Mutating an antibody Fv against a Fictibacillus universal stress protein

Target sequence: MNVYKNILVAVDGSKGAETAFDRAVAVALRNEASLMLAHVIESSLNIPREYSGGLRTQSIEKSEAWADQLLNNFKIKAIERGVKDVRTKIAMGTPKVEIIKGIAPFNSTDLIICGATGTNALQRIFIGSVSEYISRNASCDVLIVRE

Starting Fv: VH: DVQLQESGPSLVKPSQTLSLTCSVTGDSIRYNEWSWIRKFPGNRLEYMGYVDNGGDAKYNPSLKSRISITRDTSKNQYYLDLNSVTTEDTATYYCANGEGTYWGQGTLVTVSA VL: DIVLTQSPATLSVTPGNSVSLSCRASQSIRNSLHWYQQKSHESPRLLIKAASERASGIPSRFSGSGSGTDFTLSINSVETEDFGMYFCQQIYSTLKTFGGGTKLEIK

Folding the sequences together gives this model.
């Protein structure tokens, strides 16, 4: 029996995200589920959203380009492994909030998959703050993947 | 405040391509999914498809290979092309964000000889 | 394909009375259902998301309930501005199909 239909995996450039992605593909194939690959660009706290200017605009453009490349690389890998419905989502804001409130509800997400740690390798034994927040506050199942 | 506005011809001849533009202000189209929906005479809504964050599109199978949805992030616009139209394609066409929280005002397109 | 069947097709009501509109899905969609209102010459307006959560700015006389396959939109004490079309939409699959609509009209 297929339990999940709409899987969301939160990714960044970390090894934890790669491990979470590999698990998400396996779960999606087993459940014949759609896969949403999400990245949240952490917004600059000191720069207003509507601020125009060279430095803010360049920083946002670089983050967008990096996120596009990251997500496209994962999307290609998921499609090559046989996932039939793969989508990507970039959001801007606080990662833990955007995943739970900004992406998952509007994707009809029934499983969130994330790595135990993000880009901070020193936390391999402990669950990172983003993954801890998601597991405590999500309204659907959460799978935290250890390396 | 996000605003969407459809533009394009109001009359298209059968067998031609219907081309519409959705112009978005107040947010970047890079961060969301962007949909086309149409309402037929008789009040039936049909979800036509969307373009995602990466510029890839997914289409309602009932439209087969007649439909193309594309975007231009530099203009903050996305587009609908519907090929080989017939009188059955006469409808009010809406653009909307993926969440359904923002809609354009709609544009009536009549397909008639 | 997820098919949404709305009933009744037309509902006549005197302002001040309460009504319920039904939407039935051809398979379980959990709570992945939106409700929209569309008045004449207007764009659709999101009323209820995720089966039961009112969208921003929606009056409390609108409420949604149900899960799985059977969903209900309730309007308590219908007001004259409430007449028009009501649509359900499933968001469980990526191609987010609509129901056929219920027309709410003055009795």
């Amino acid at each position: 029996m297929n339990v999940y239909k709409n899987i969301l995996v939160a990714v960044d450039g970390s090894k934890g995200a790669e491990t979470a992605f590999d698990r998400a593909v396996a779960v999606a194939l087993r459940n014949e589920a759609s896969l949403m690959l999400a990245h949240v660009i952490e917004s600059s706290l000191n720069i207003p959203r509507e601020y125009s200017g060279g430095l803010r605009t360049q920083s946002i453009e670089k983050s967008e380009a990096w996120a596009d490349q990251l997500l496209n690389n994962f999307k290609i890998k998921a499609i090559e492994r046989g996932v039939k419905d793969v989508r990507t989502k970039i959001a801007m804001g606080t990662p833990k909030v955007e995943i739970i409130k900004g992406i998952a509800p509007f994707n009809s997400t029934d499983l969130i998959i994330c790595g135990a740690t993000g880009t901070n390798a020193l936390q391999r034994i402990f669950i990172g703050s983003v993954s801890e927040y998601i597991s405590r506050n999500a309204s659907c199942d959460v799978l935290i993947v250890r390396e | 405040d996000v605003q969407l506005q459809e533009s394009g011809p109001s009359l298209v001849k059968p067998s031609q391509t219907l081309s519409l533009t959705c112009s978005v202000t107040g947010d970047s189209i890079r961060y969301n999914e962007w949909s086309w929906i149409r309402k037929f005479p008789g009040n039936r809504l049909e979800y036509m498809g969307y373009v995602d964050n990466g510029g890839d599109a997914k289409y309602n199978p009932s439209l087969k290979s007649r439909i193309s949805i594309t975007r231009d992030t530099s203009k903050n616009q996305y587009y609908l092309d519907l090929n080989s139209v017939t009188t059955e394609d006469t409808a009010t066409y809406y653009c909307a964000n993926g969440e359904g929280t923002y809609w354009g005002q709609g544009t009536l397109v009549t397909v008639s000889a | 394909d997820i098919v949404l069947t709305q009933s009744p097709a037309t509902l006549s009501v005197t302002p001040g009375n309460s009504v319920s509109l039904s939407c039935r899905a051809s398979q379980s969609i959990r709570n992945s259902l939106h409700w929209y209102q569309q008045k004449s010459h207007e764009s659709p307006r999101l009323l209820i998301k995720a089966a039961s959560e009112r969208a921003s700015g929606i009056p409390s006389r609108f409420s949604g309930s149900g899960s799985g396959t059977d969903f209900t939109l309730s309007i308590n004490s219908v007001e004259t501005e409430d007449f028009g079309m009501y649509f359900c939409q499933q968001i469980y699959s990526t191609l987010k199909t609509f129901g056929g609509g219920t027309k709410l009209e003055i009795k």

The site spanned a mixed surface of the target: charged helix residues E64, D68 and K75, a strand region from D85 to M92, and F106, S108 and D110 near K5 and N6. H: and L: mark the antibody's heavy and light chains, each numbered sequentially, and unprefixed residues belong to the target. All structures and changes in binding described here were computed, and none was measured. Each variant was made from, and compared with, the best design so far, called the template.

1. H:R30Y + L:R30F was computed to be strongly unfavorable. H:R30 had formed salt bridges with E64 and D68, while L:R30 had rested against D110 and hydrogen-bonded to the V3 backbone. The variant could not be placed reliably, perhaps because neutral rings cannot balance these acidic patches.

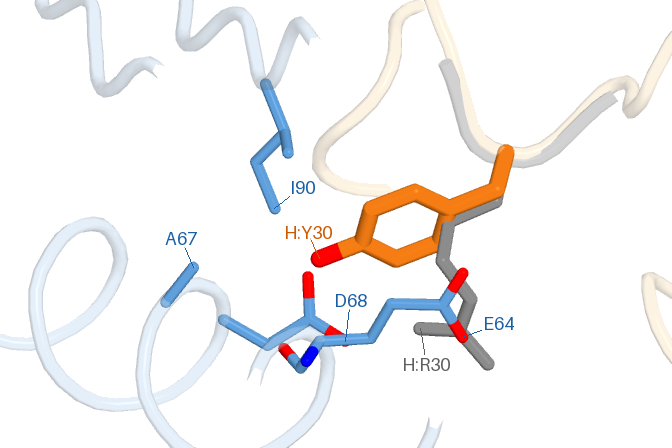
H:R30Y near E64, D68 and I90, overlaid on the template's pose, with the old side chain gray, the new one orange and target residues blue. Each close-up shows one of several predicted models, with close polar atoms joined by dashes; the discussion ignores those that don't recur across predictions.

2. L:S93Q left the modelled interface essentially unchanged. Neither side chain at this CDR-L3 position made lasting contact with the target. A salt bridge appeared between L:R30 and D110, but the mutation was not kept.

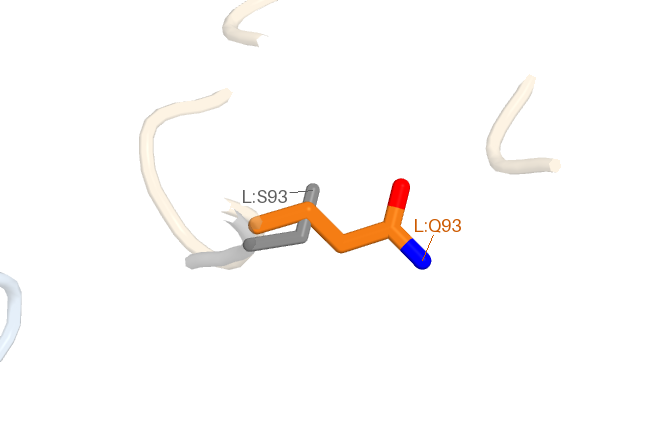
L:S93Q, with no target residue close enough to be drawn.

3. With H:D56H + L:S32R + L:I91L, the modelled interface deteriorated sharply, leaving no dependable pose. H:D56 had paired with K75, and both L:S32 and the L:I91 backbone had hydrogen-bonded to S108. Losing the negative charge opposite K75 was one plausible cost, and crowding near S108 another.

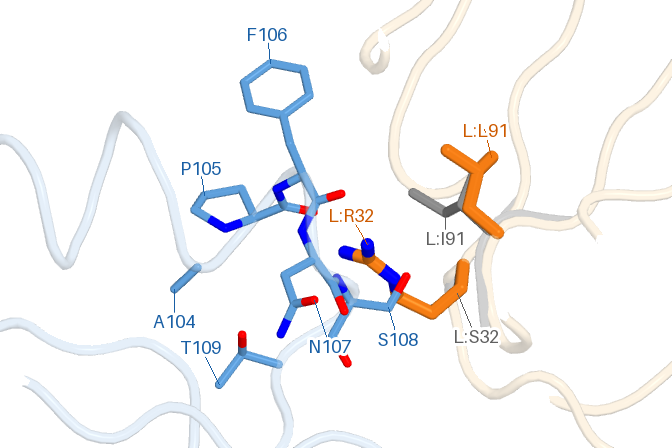
L:S32R and L:I91L near P105, F106 and S108, overlaid on the template's pose.

4. H:Y31R + L:I91V + L:Y92F was computed to be unfavorable, and its binding mode was uncertain. H:Y31 had hydrogen-bonded to E64 while lying against I90 and M92, a nonpolar patch that probably suits a ring better than a charge. The light-chain residues had bonded to S108 and N6 through their backbones, which these conservative swaps could in principle preserve.

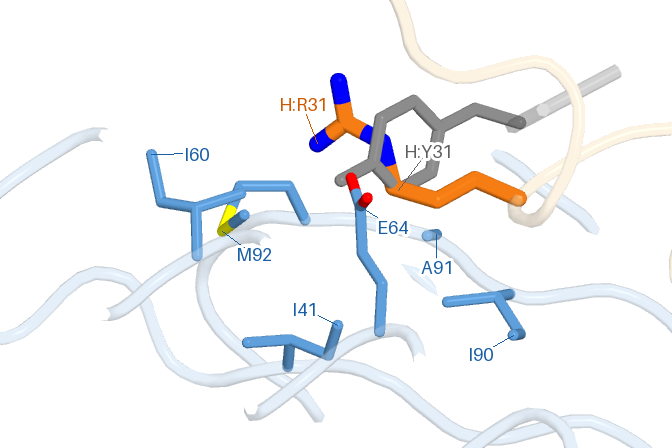
H:Y31R near E64, I90 and M92.

5. H:D27G + H:R30P made the modelled interface deteriorate severely. The mutations removed the CDR-H1 charges that had paired with R49, E64 and D68. Glycine and proline might also have reshaped the loop, though no trustworthy pose emerged to show it.

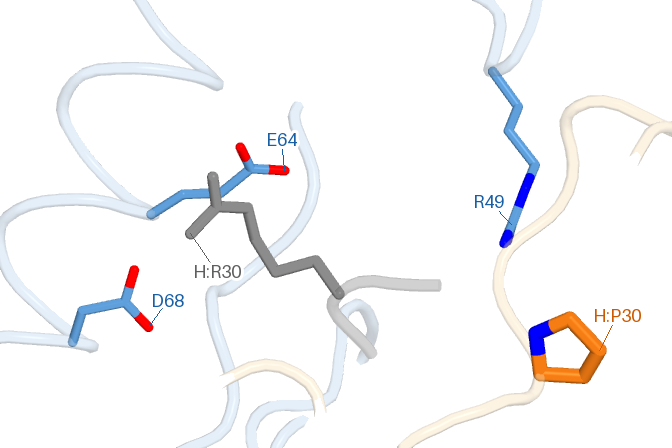
H:R30P near R49, E64 and D68, overlaid on the template's pose.

6. H:Y31F + H:E33R + H:N53Q was computed to be unfavorable, with the pose unresolved. Phenylalanine lacked the hydroxyl that tyrosine had offered E64, and arginine reversed the charge that had paired with R87. Glutamine also lengthened a side chain already touching K89 and I90. Any of these could have contributed.

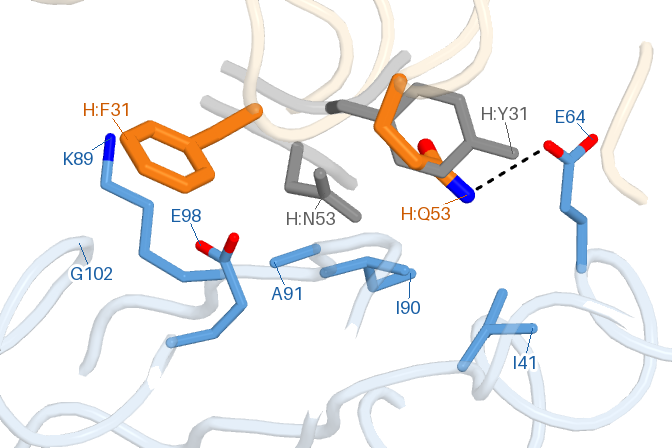
H:Y31F and H:N53Q near E64, K89 and I90.

7. H:N53S improved the modelled interface greatly and gave a new template. Like asparagine, this CDR-H2 serine lay against K89 and I90, but it also hydrogen-bonded to the I90 backbone and paired backbone to backbone with T88. H:N32 gained a similar pairing with I90, and H:D52 bonded to the T88 backbone. The smaller side chain probably let both loops settle against the strand, outweighing the lost salt bridge between H:E33 and R87.

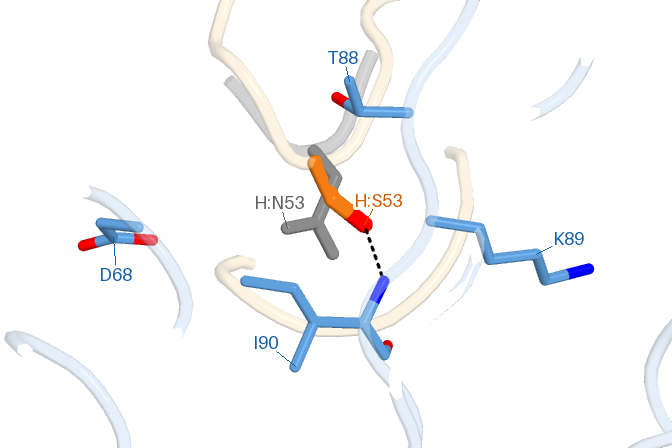
H:N53S near T88, K89 and I90.

8. L:S32W was computed to be roughly neutral and was set aside. In CDR-L1, serine's hydrogen bond to S108 gave way to tryptophan packing against P105 and S108. Aromatic rings often sit well on proline, but here the gain apparently only offset the loss.

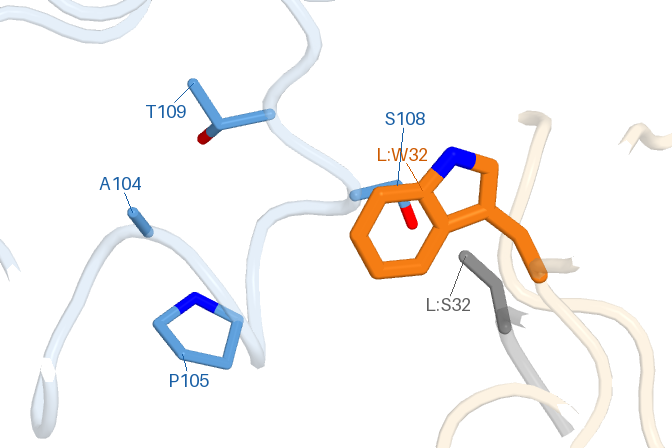
L:S32W near P105 and S108.

9. Under H:Y31N + H:S53P, the modelled interface deteriorated drastically and no pose was convincing. Asparagine was probably too small and polar to replace the ring covering I90, A91 and M92. Proline, which has neither a hydroxyl nor a backbone NH, may have disrupted the bonds to T88 and I90.

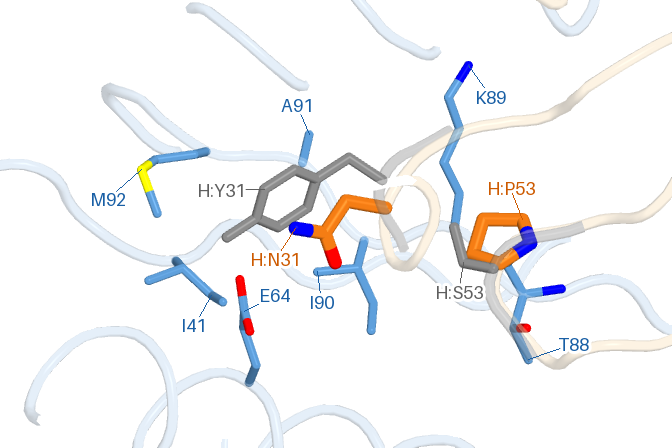
H:Y31N and H:S53P near E64, T88, I90 and M92, overlaid on the template's pose.

10. L:S93Q, on the current template, made no appreciable difference to predicted binding and was not retained. The position still had no persistent target contact. Salt bridges from H:E33 to R87 and from H:D52 to K75 appeared elsewhere, showing that added contacts need not bring a better outcome.

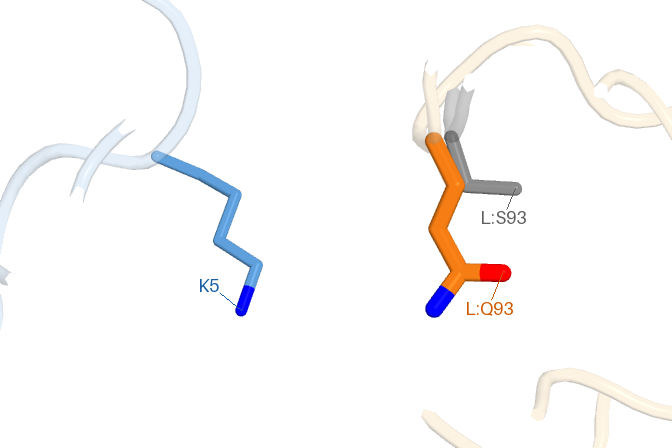
L:S93Q near K5.

11. L:S32W + L:I91R + L:L95I was computed to be favorable and became the template. Tryptophan again lay against P105 and S108. L:R91 kept the backbone bond to S108 without isoleucine's contact with F106, and position L:95 stayed clear of the target. H:E33 and H:Y50 took up packing against F106, and L:T94 bonded to R87, while some other contacts lapsed. Since L:S32W alone had been neutral, the gain probably required at least one of its companions.

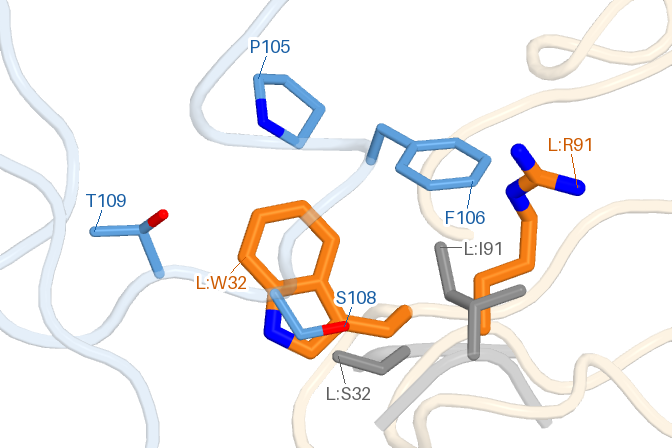
L:I91R and L:S32W near P105, F106 and S108.

12. H:Y50R + L:W32S was computed to be highly unfavorable, with no reliable placement. It removed the aromatic rings that had met F106 and P105. Serine at L:32 had served in earlier templates, so suspicion fell more on the arginine, which may have been repelled by R87, though it was not tested alone.

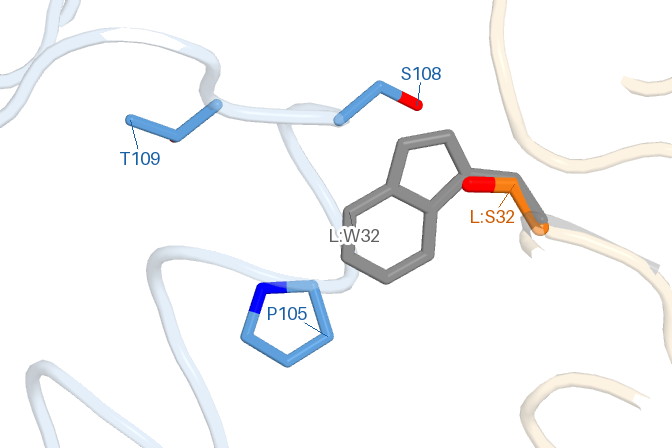
L:W32S near P105 and S108, overlaid on the template's pose.

13. After H:Y31F + H:E33I, the modelled interface deteriorated steeply and the pose became doubtful. In this template, H:E33 had formed a salt bridge with K89 and packed against F106. Both replacements offered nonpolar surface but lacked the polar groups that had engaged E64 and K89, a likely reason for the loss.

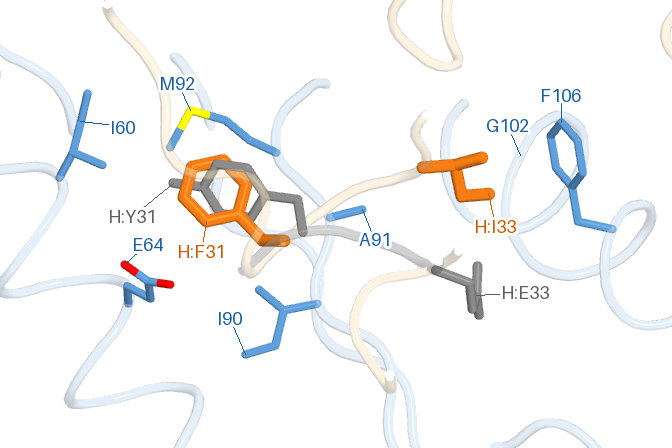
H:Y31F and H:E33I near E64, I90, M92 and F106.

14. H:R30N + H:D56R + L:S93Y was computed to be very unfavorable and yielded no credible pose. Asparagine gave up the salt bridge with E64, although it also removed a positive charge near the target's R56. Arginine at H:56 would have faced K75 with a like charge, a plausible penalty. L:S93 had had no stable contact to lose.

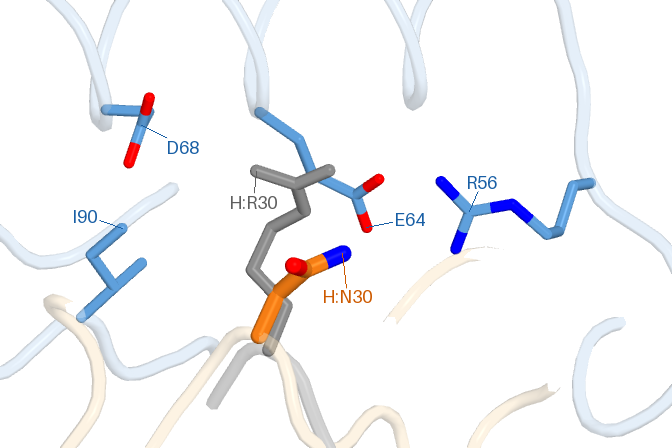
H:R30N near R56, E64 and D68, overlaid on the template's pose.

15. H:E99P caused the modelled interface to deteriorate and was dropped. This CDR-H3 glutamate had only grazed G102, and proline found no regular partner. So small a change in contacts did not explain the result.

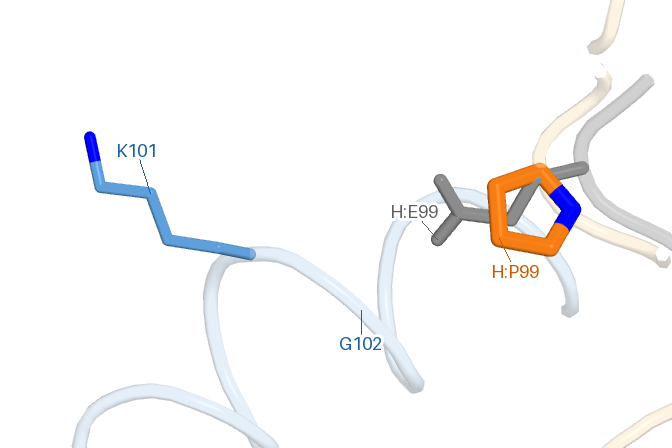
H:E99P near K101 and G102.

16. With L:N31K, the modelled interface improved, and the mutation was carried forward. Asparagine had made no lasting contact, whereas the longer lysine reached S139 with a hydrogen bond. Its CDR-L1 neighbor L:R30 regained a salt bridge with D110, L:Y92 bonded to N6, and H:K58 bonded to the V86 backbone. Together these apparently outweighed the contacts that H:Y50 and L:K96 lost with F106.

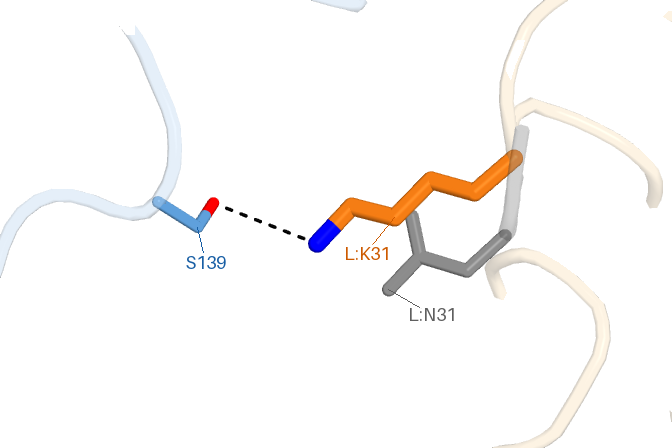
L:N31K near S139.

17. H:E99P + L:K96P was computed to be favorable and was adopted. H:P99 lay against F106, as glutamate had in this template, and L:P96 made no consistent contact but removed a positive charge beside R87. H:D52 gained a bond to T88, while H:R30 lost its salt bridge with D68. Relief of repulsion was a plausible cause, since H:E99P alone had been unfavorable. However, the template had changed since then, and L:K96P was never isolated.

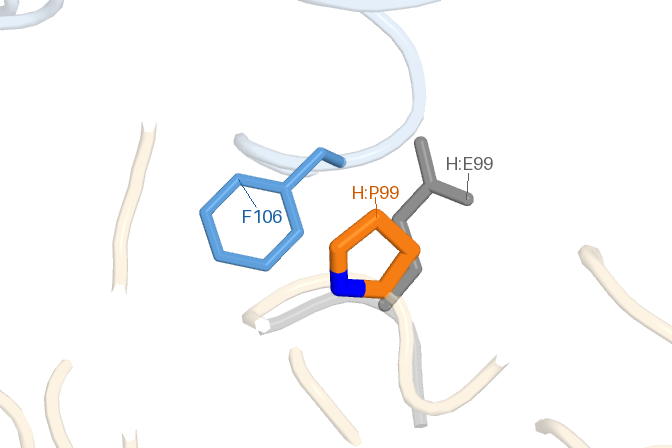
H:E99P near F106.

The best design overall carried H:N53S + H:E99P + L:N31K + L:S32W + L:I91R + L:L95I + L:K96P. It was predicted to bind far better than the starting Fv, and its interface was modelled with confidence.

Final Fv: VH: DVQLQESGPSLVKPSQTLSLTCSVTGDSIRYNEWSWIRKFPGNRLEYMGYVDSGGDAKYNPSLKSRISITRDTSKNQYYLDLNSVTTEDTATYYCANGPGTYWGQGTLVTVSA VL: DIVLTQSPATLSVTPGNSVSLSCRASQSIRKWLHWYQQKSHESPRLLIKAASERASGIPSRFSGSGSGTDFTLSINSVETEDFGMYFCQQRYSTIPTFGGGTKLEIK

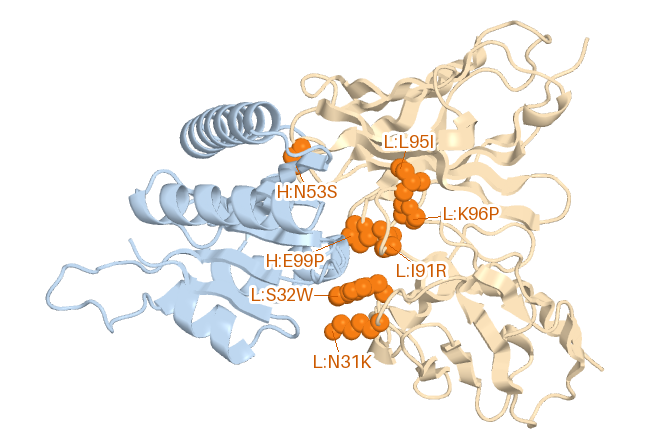
The whole final complex, with the target pale blue, the Fv pale orange and side chains that differ from the start as orange spheres.

For this target, the predictions favored a close fit along T88 to I90, with a small serine at H:53 and backbone hydrogen bonds from H:32 and H:53. Around that strand, they favored complementary charges: H:R30 opposite E64, H:E33 opposite K89, H:D56 opposite K75 and H:K58 opposite D85. Tyrosine suited H:31, where it both covered I90 and M92 and bonded to E64. Every variant replacing H:R30, H:Y31, H:E33 or H:D56 fared worse, although each included other mutations.

In the light chain, the predictions favored long basic side chains at L:30 and L:31, reaching D110 and S139. L:Y92 and L:T94 supplied hydrogen bonds around N6, D110, D85 and R87. P105 and F106 were covered by L:W32, L:R91 and H:P99, each of which helped only as part of a combination, while glutamine at L:93 added nothing. The changes to avoid, as far as these models could tell, were stripping polar groups from the partners of E64, K75 and K89, adding bulk or proline at H:53, and placing positive charge against K75 or R87.